User: How does an antibody grip a surface where greasy helical patches lie among acidic and basic side chains? My target is an NYN domain-containing protein from Arabidopsis, possibly just one domain of it.

Target: MGEAITALLWDLEDFPIPNGRCLCSFVENIKSALRDAGYLSDSVTIYVYSDTKNESPPAFWHEFIHAGILVRHVGDNHSRVMSMIEDIVLFGRVNRDDYGSGTGTPKHLIVVSKSIPEDPLLVRALEAMKGKGYNILLAQHDEHDDYDVALAIASDVWVWETLFDGGEPLGPYVTDTDSEE

Starting Fv: VH: QVQLVQSGAEVKKPGASVKVSCKASGYDFTKAYIHWVRQAPGQGLEWMGTILNEYGLTNYAQKFQGRVSMTRDTSTSTVYMELSSLRYEDTAVYYCARRELRDSDDDSSSSRVYLDYWGQGTLVTVSS VL: QSVLTQPASVSGSPGQSITISCTGTSSDVGRIDYVSWYQQHPGKAPKLMIYEVSKRPSGVSSRFSGSKSGNTASLTISGLQAEDEADYYCFSPSKYNNYVFGGGTKLTVL

The predicted pose of the binder on its target:
Amino acid sequence: MGEAITALLWDLEDFPIPNGRCLCSFVENIKSALRDAGYLSDSVTIYVYSDTKNESPPAFWHEFIHAGILVRHVGDNHSRVMSMIEDIVLFGRVNRDDYGSGTGTPKHLIVVSKSIPEDPLLVRALEAMKGKGYNILLAQHDEHDDYDVALAIASDVWVWETLFDGGEPLGPYVTDTDSEE
Amino acid sequence: QVQLVQSGAEVKKPGASVKVSCKASGYDFTKAYIHWVRQAPGQGLEWMGTILNEYGLTNYAQKFQGRVSMTRDTSTSTVYMELSSLRYEDTAVYYCARRELRDSDDDSSSSRVYLDYWGQGTLVTVSS
Amino acid sequence: QSVLTQPASVSGSPGQSITISCTGTSSDVGRIDYVSWYQQHPGKAPKLMIYEVSKRPSGVSSRFSGSKSGNTASLTISGLQAEDEADYYCFSPSKYNNYVFGGGTKLTVL
């Protein structure tokens, strides 16, 4: 049952490849992480956003291309976020569920970016996609990050290194005002 | 081929609202943003905000936050800009302009960040 | 708080070249890599002349060219003609999907 459509949108400047890892198993790790978390998907479209095309040899970028990853070479944070928003919108257009008004194929968006709390248009785009039936899935640098916006819109959140390795999402967020943070 | 046609000139009293329309043709309306730009007499161009037509997602310049509302009707390929609590300094020509999304299969790394087609402008005059 | 600075006016004689500058004045603005330039004749809507610093839309004369250096973009018009007399604006994205125009430059052809 791997019929879900999934896009992963990865800001490489915010979230570099973890130390000692390669892209060799990345796509299969993402699929495994999704499956184990209950987001059945055998098909993942991956977008990568980078400012540093000329700081890496061409062979580095060919690894992304060979993995089937769509690389967007831009020049700064604003351009990466704008490109990400547009890929989200375009992905939604291509996969519009016109049949049966919101029934059918499960839909997931994995967003790997630091810009969620800082860019209101990105947040609004994700909210619009959630309203269209997408599960919003997020990554963060470590389990101590606190993205209040992420908790409001996300179905699950991973530590990036764990997601990269195909691991489990963070446990349910518990806001217990009787306990010390 | 691409065309943006705006509604006609308006005269309003201070404190009123105005709603300007911008009807698009010759392209896929949902694959573009519409930006609103105004120009007071003898002054430069001033960016007011944008709407992404597919989802009606808006982003407004801080100066207009709380007074401006942008909406669209995809069935008529029309964008609306409403400016409320009008003041004498809101007298200006109001333009709509298109910013196209890039093609989904484009290997280009850059979003389009330029306004390639403009409406003819709508004069809004605020006077007693 | 203008964040893109243009000279208020420039002038040139027919056949000469002139350059109009656009300088970012804030770290939050001045995405000079994405600057575009617009020509506006009196009573008319602006027209896109240059995008992404130096690219020319179809139908725009090759007399118009753009460049950048540091935090300054430049529009150059060679072989100046009477119809080039107009106002010219630079435009760029800024933080959080905002946008900004420069203050505009009046070009007079003497």

Expert: It has to cover the nonpolar patches while giving nearby polar groups suitable partners. Every structure and binding outcome here comes from computation, not experiment. Antibody residues carry HC or LC for heavy or light chain, numbered sequentially along each, and unprefixed residues are the target's. The parent is the best design so far.

User: What does HC S109->W do in CDR-H3?

Expert: Predicted affinity falls sharply. The serine lies against strand residues R72 and H73 and hydrogen-bonds to the H73 backbone. Tryptophan gives no reliable pose, probably because a bulky ring cannot replace that close polar fit.

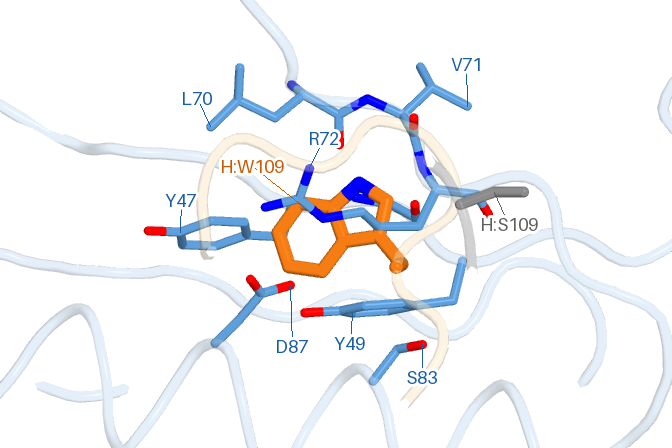
HC S109->W overlaid on the parent's pose near Y49, R72 and S83, with the old side chain gray, the new one orange and target residues blue. Only one of the repeated predictions is pictured each time, with dashes for its possible hydrogen bonds; the text follows the consensus of the predictions, so the two can differ.

User: And HC D107->S, in the same loop?

Expert: It is predicted to be beneficial, so this variant becomes the parent. Aspartate only grazes R72, whereas serine hydrogen-bonds to it through its own backbone. A smaller, neutral residue may let the loop settle against the strand.

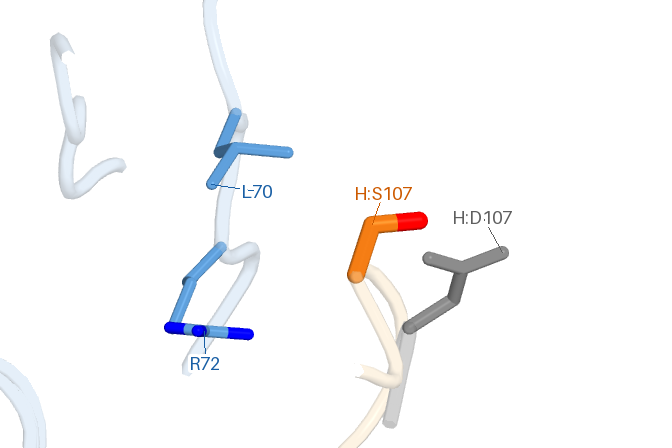
HC D107->S beside target L70 and R72.

User: What about HC E54->K + HC Y55->K in CDR-H2?

Expert: The variant scores far below the parent. HC E54 forms salt bridges with R93 and R96, while HC Y55 rests on V89 and K132 and hydrogen-bonds to the V89 backbone. The lysines leave no dependable pose. Repulsion from this basic patch and loss of the ring are both plausible causes.

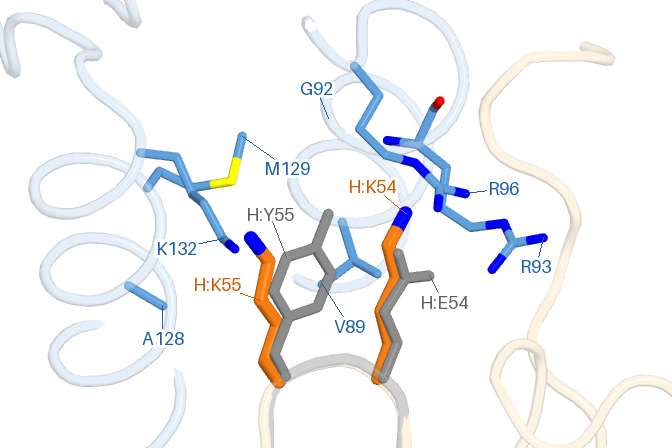
HC E54->K + HC Y55->K overlaid on the parent's pose near V89, R93, R96 and K132.

User: How does HC L57->Q + HC S107->G fare?

Expert: Predicted binding is greatly reduced. In the parent, the CDR-H2 leucine leans on helical R124 and A125, and the serine holds its backbone bond to R72. The variant's pose is uncertain. Glutamine may weaken nonpolar packing, or glycine may loosen CDR-H3, but the pair cannot be separated.

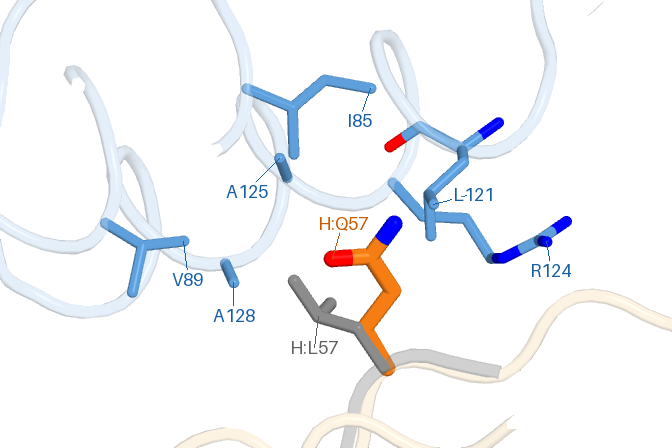
HC L57->Q overlaid on the parent's pose near V89, L121, R124 and A125.

User: What happens with LC P93->L in CDR-L3?

Expert: Predicted affinity rises, and the leucine is carried forward. Proline hardly reaches H78 and M82, while leucine packs against both, apparently filling space along the helix. Nearby, the LC D28 backbone gains a hydrogen bond to H78. LC R31 meets K53 and trades its D76 salt bridge for a backbone hydrogen bond.

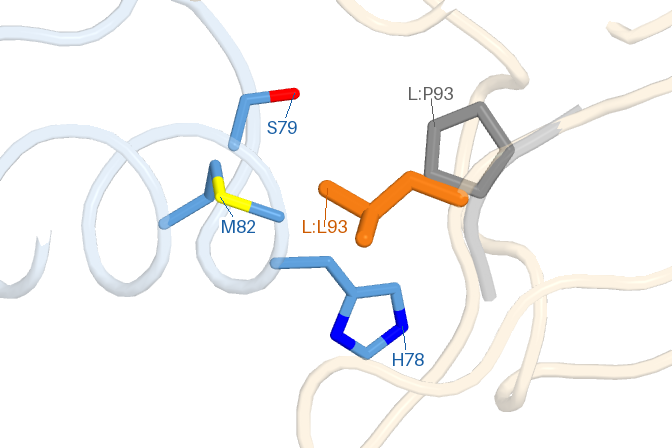
LC P93->L beside target H78, S79 and M82.

User: And HC V113->F in CDR-H3?

Expert: Predicted binding is essentially unchanged, so the parent stays. Valine has no consistent contact here, whereas phenylalanine reaches S79 and M82. LC D33 and LC Y34 pick up G75, but HC R102 loses its bond to the S83 backbone and HC K31 nears the like-charged R93. Gains and losses may cancel.

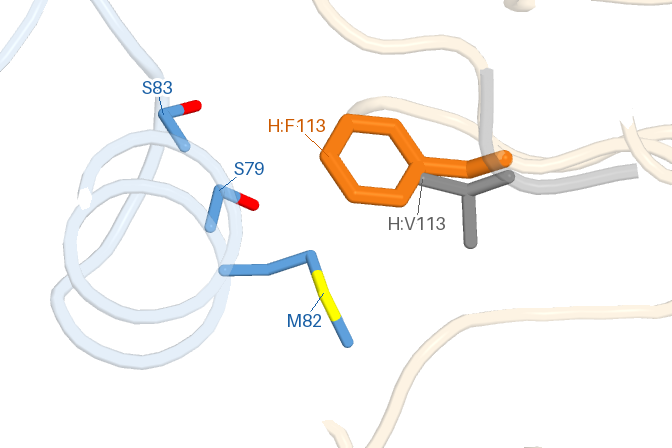
HC V113->F beside target S79, M82 and S83.

User: What comes of HC N59->D + HC R99->H?

Expert: The pair is predicted to be strongly deleterious. HC N59 in CDR-H2 touches L121 and hydrogen-bonds to R124, and HC R99 in CDR-H3 forms a salt bridge with E86. The variant cannot be placed reliably. A shorter, mostly neutral histidine would probably lose that bridge, though the aspartate could also be responsible.

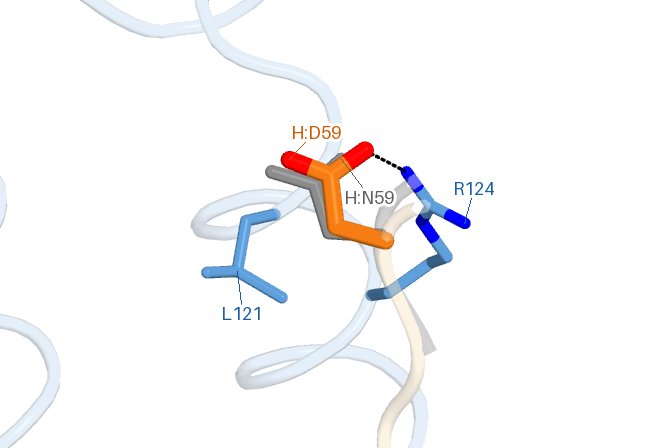
HC N59->D beside target L121 and R124.

User: How about LC N97->V in CDR-L3?

Expert: This is predicted to bind much worse. Asparagine sits against M82 and L121 while hydrogen-bonding to loop residue D119. Valine's side chain cannot make that bond, which may be why no clear pose emerges.

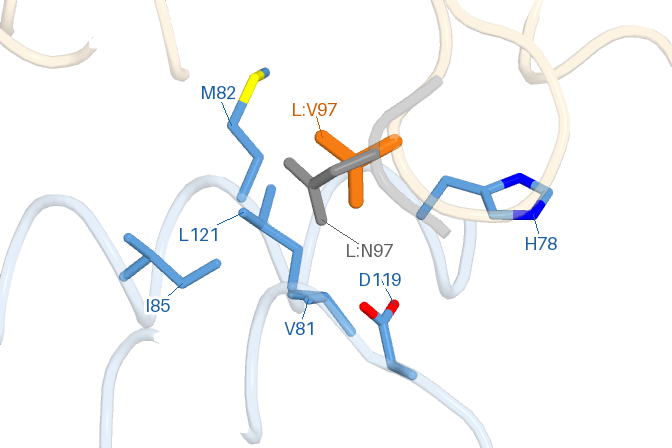
LC N97->V among target M82, D119 and L121.

User: And LC G30->H in CDR-L1?

Expert: Predicted affinity falls. Glycine skims D76 and H78, and histidine merely brushes D76. LC R31 moves away from K53, and LC Y96 from E118. The contacts offer no clear cause, although the loop may need glycine's flexibility.

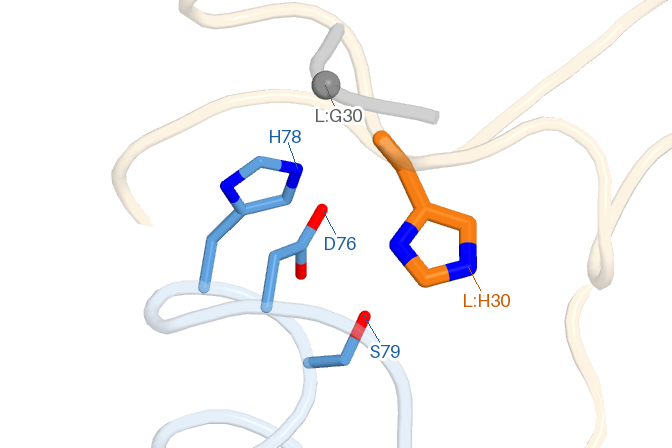
LC G30->H near D76, H78 and S79, with the parent overlaid on the variant's pose.

User: What does LC N97->F do?

Expert: It scores far below the parent, with no trustworthy pose. A ring might seem to suit asparagine's neighbours M82 and L121, but it offers D119 no hydrogen bond and may crowd the site.

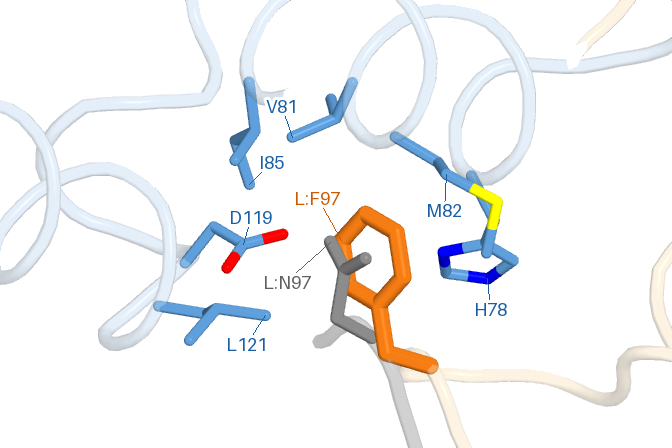
LC N97->F among target M82, I85, D119 and L121.

User: And LC N97->I?

Expert: Predicted binding is sharply reduced. Isoleucine keeps the packing on M82 and L121 and adds H78, yet the D119 bond disappears. LC R31 regains its D76 salt bridge but leaves K53, and LC D28 loses its bond to H78. Extra nonpolar contact seems a poor substitute for the polar partner.

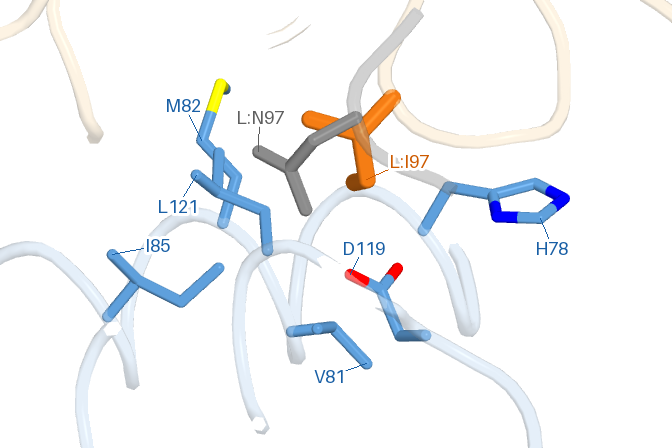
LC N97->I among target H78, M82, D119 and L121.

User: What about LC N97->S + LC Y99->F?

Expert: Predicted binding is improved, making this the parent. Serine gives up M82 but keeps L121 and bonds to D119 through both side chain and backbone. Phenylalanine rests on M82 as tyrosine does, while LC K95 eases off H78. The added bond may help, but neither mutation can be credited alone.

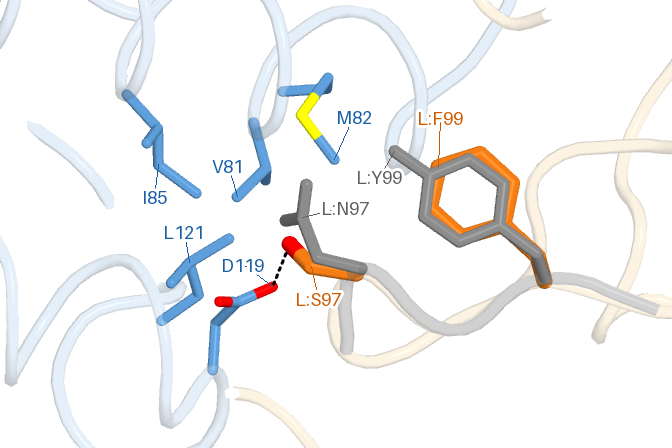
LC N97->S + LC Y99->F near target M82, I85, D119 and L121.

User: What follows from LC S97->A?

Expert: Predicted affinity falls steeply. Both bonds to D119 vanish, and alanine makes only glancing contact with M82, D119 and L121. New packing by HC L57, LC K95 and LC Y96 does not compensate. Since only a hydroxyl is removed, this suggests that hydrogen bonding matters here beyond small size.

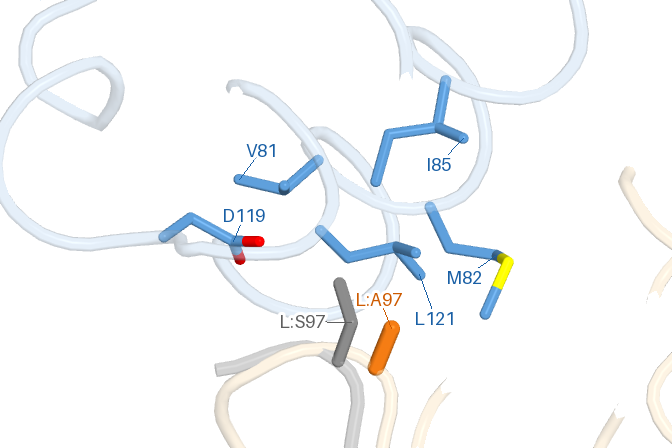
LC S97->A among target M82, D119 and L121.

User: And LC K95->N, also in CDR-L3?

Expert: That is predicted to be deleterious. Asparagine packs on H78, which lysine scarcely meets, and LC R31 recovers its D76 salt bridge. However, backbone hydrogen bonds are lost from LC S27 to H78, LC R31 to D76 and LC S97 to D119, which probably outweighs those gains.

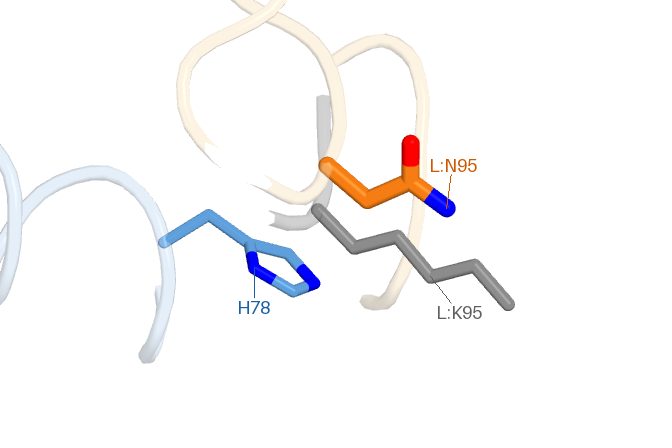
LC K95->N beside target H78.

User: How does HC E54->M fare?

Expert: It is predicted to be neutral, and the parent is kept. Methionine replaces the salt bridges to R93 and R96 with packing on R93, and HC R102 loses its bond to the S83 backbone. Those bridges therefore look replaceable, so their loss alone is unlikely to explain the double lysine result.

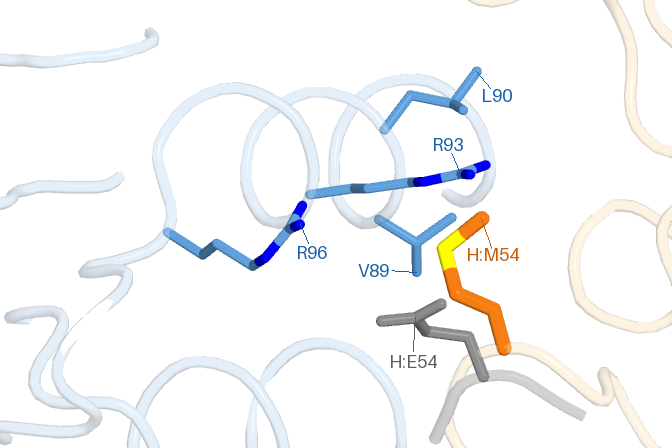
HC E54->M near target V89, L90, R93 and R96.

User: Which design comes out best, and what does this target want?

Expert: The best carries HC D107->S + LC P93->L + LC N97->S + LC Y99->F. It is predicted to bind far better than the start, with a confidently modelled interface, although the HC S107 bond to R72 is no longer evident.

Final Fv: VH: QVQLVQSGAEVKKPGASVKVSCKASGYDFTKAYIHWVRQAPGQGLEWMGTILNEYGLTNYAQKFQGRVSMTRDTSTSTVYMELSSLRYEDTAVYYCARRELRDSDDSSSSSRVYLDYWGQGTLVTVSS VL: QSVLTQPASVSGSPGQSITISCTGTSSDVGRIDYVSWYQQHPGKAPKLMIYEVSKRPSGVSSRFSGSKSGNTASLTISGLQAEDEADYYCFSLSKYSNFVFGGGTKLTVL

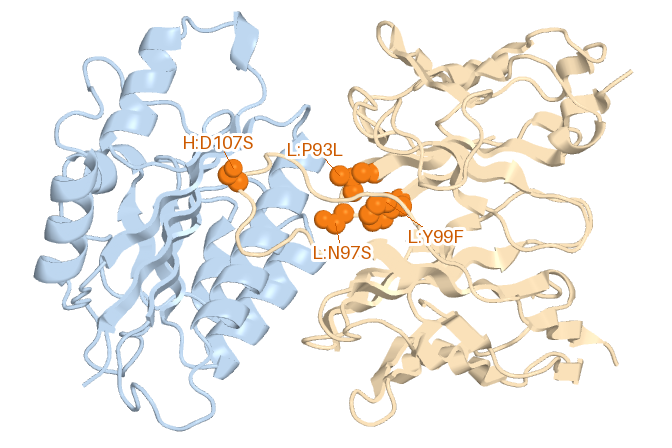
The final complex, with the target pale blue, the binder pale orange and side chains that differ from the start as orange spheres.

The predictions favor a small hydrogen-bonding side chain at LC 97 facing D119, leucine at LC 93 against H78 and M82, and serines at HC 107 and HC 109 beside the R72 strand. They also support keeping LC G30 and LC K95.

Along the helices, the modelled interface rests on HC R99 and HC R102 pairing with the acidic E86 and D87 patch, HC Y55 covering V89, HC L57 covering R124 and A125, and LC F99 on M82, though none is tested alone. HC 54 accepts glutamate or methionine, and HC 113 valine or phenylalanine.

The predictions argue against nonpolar residues at LC 97, tryptophan at HC 109, paired lysines facing the basic R93 patch, and extra packing that costs existing hydrogen bonds.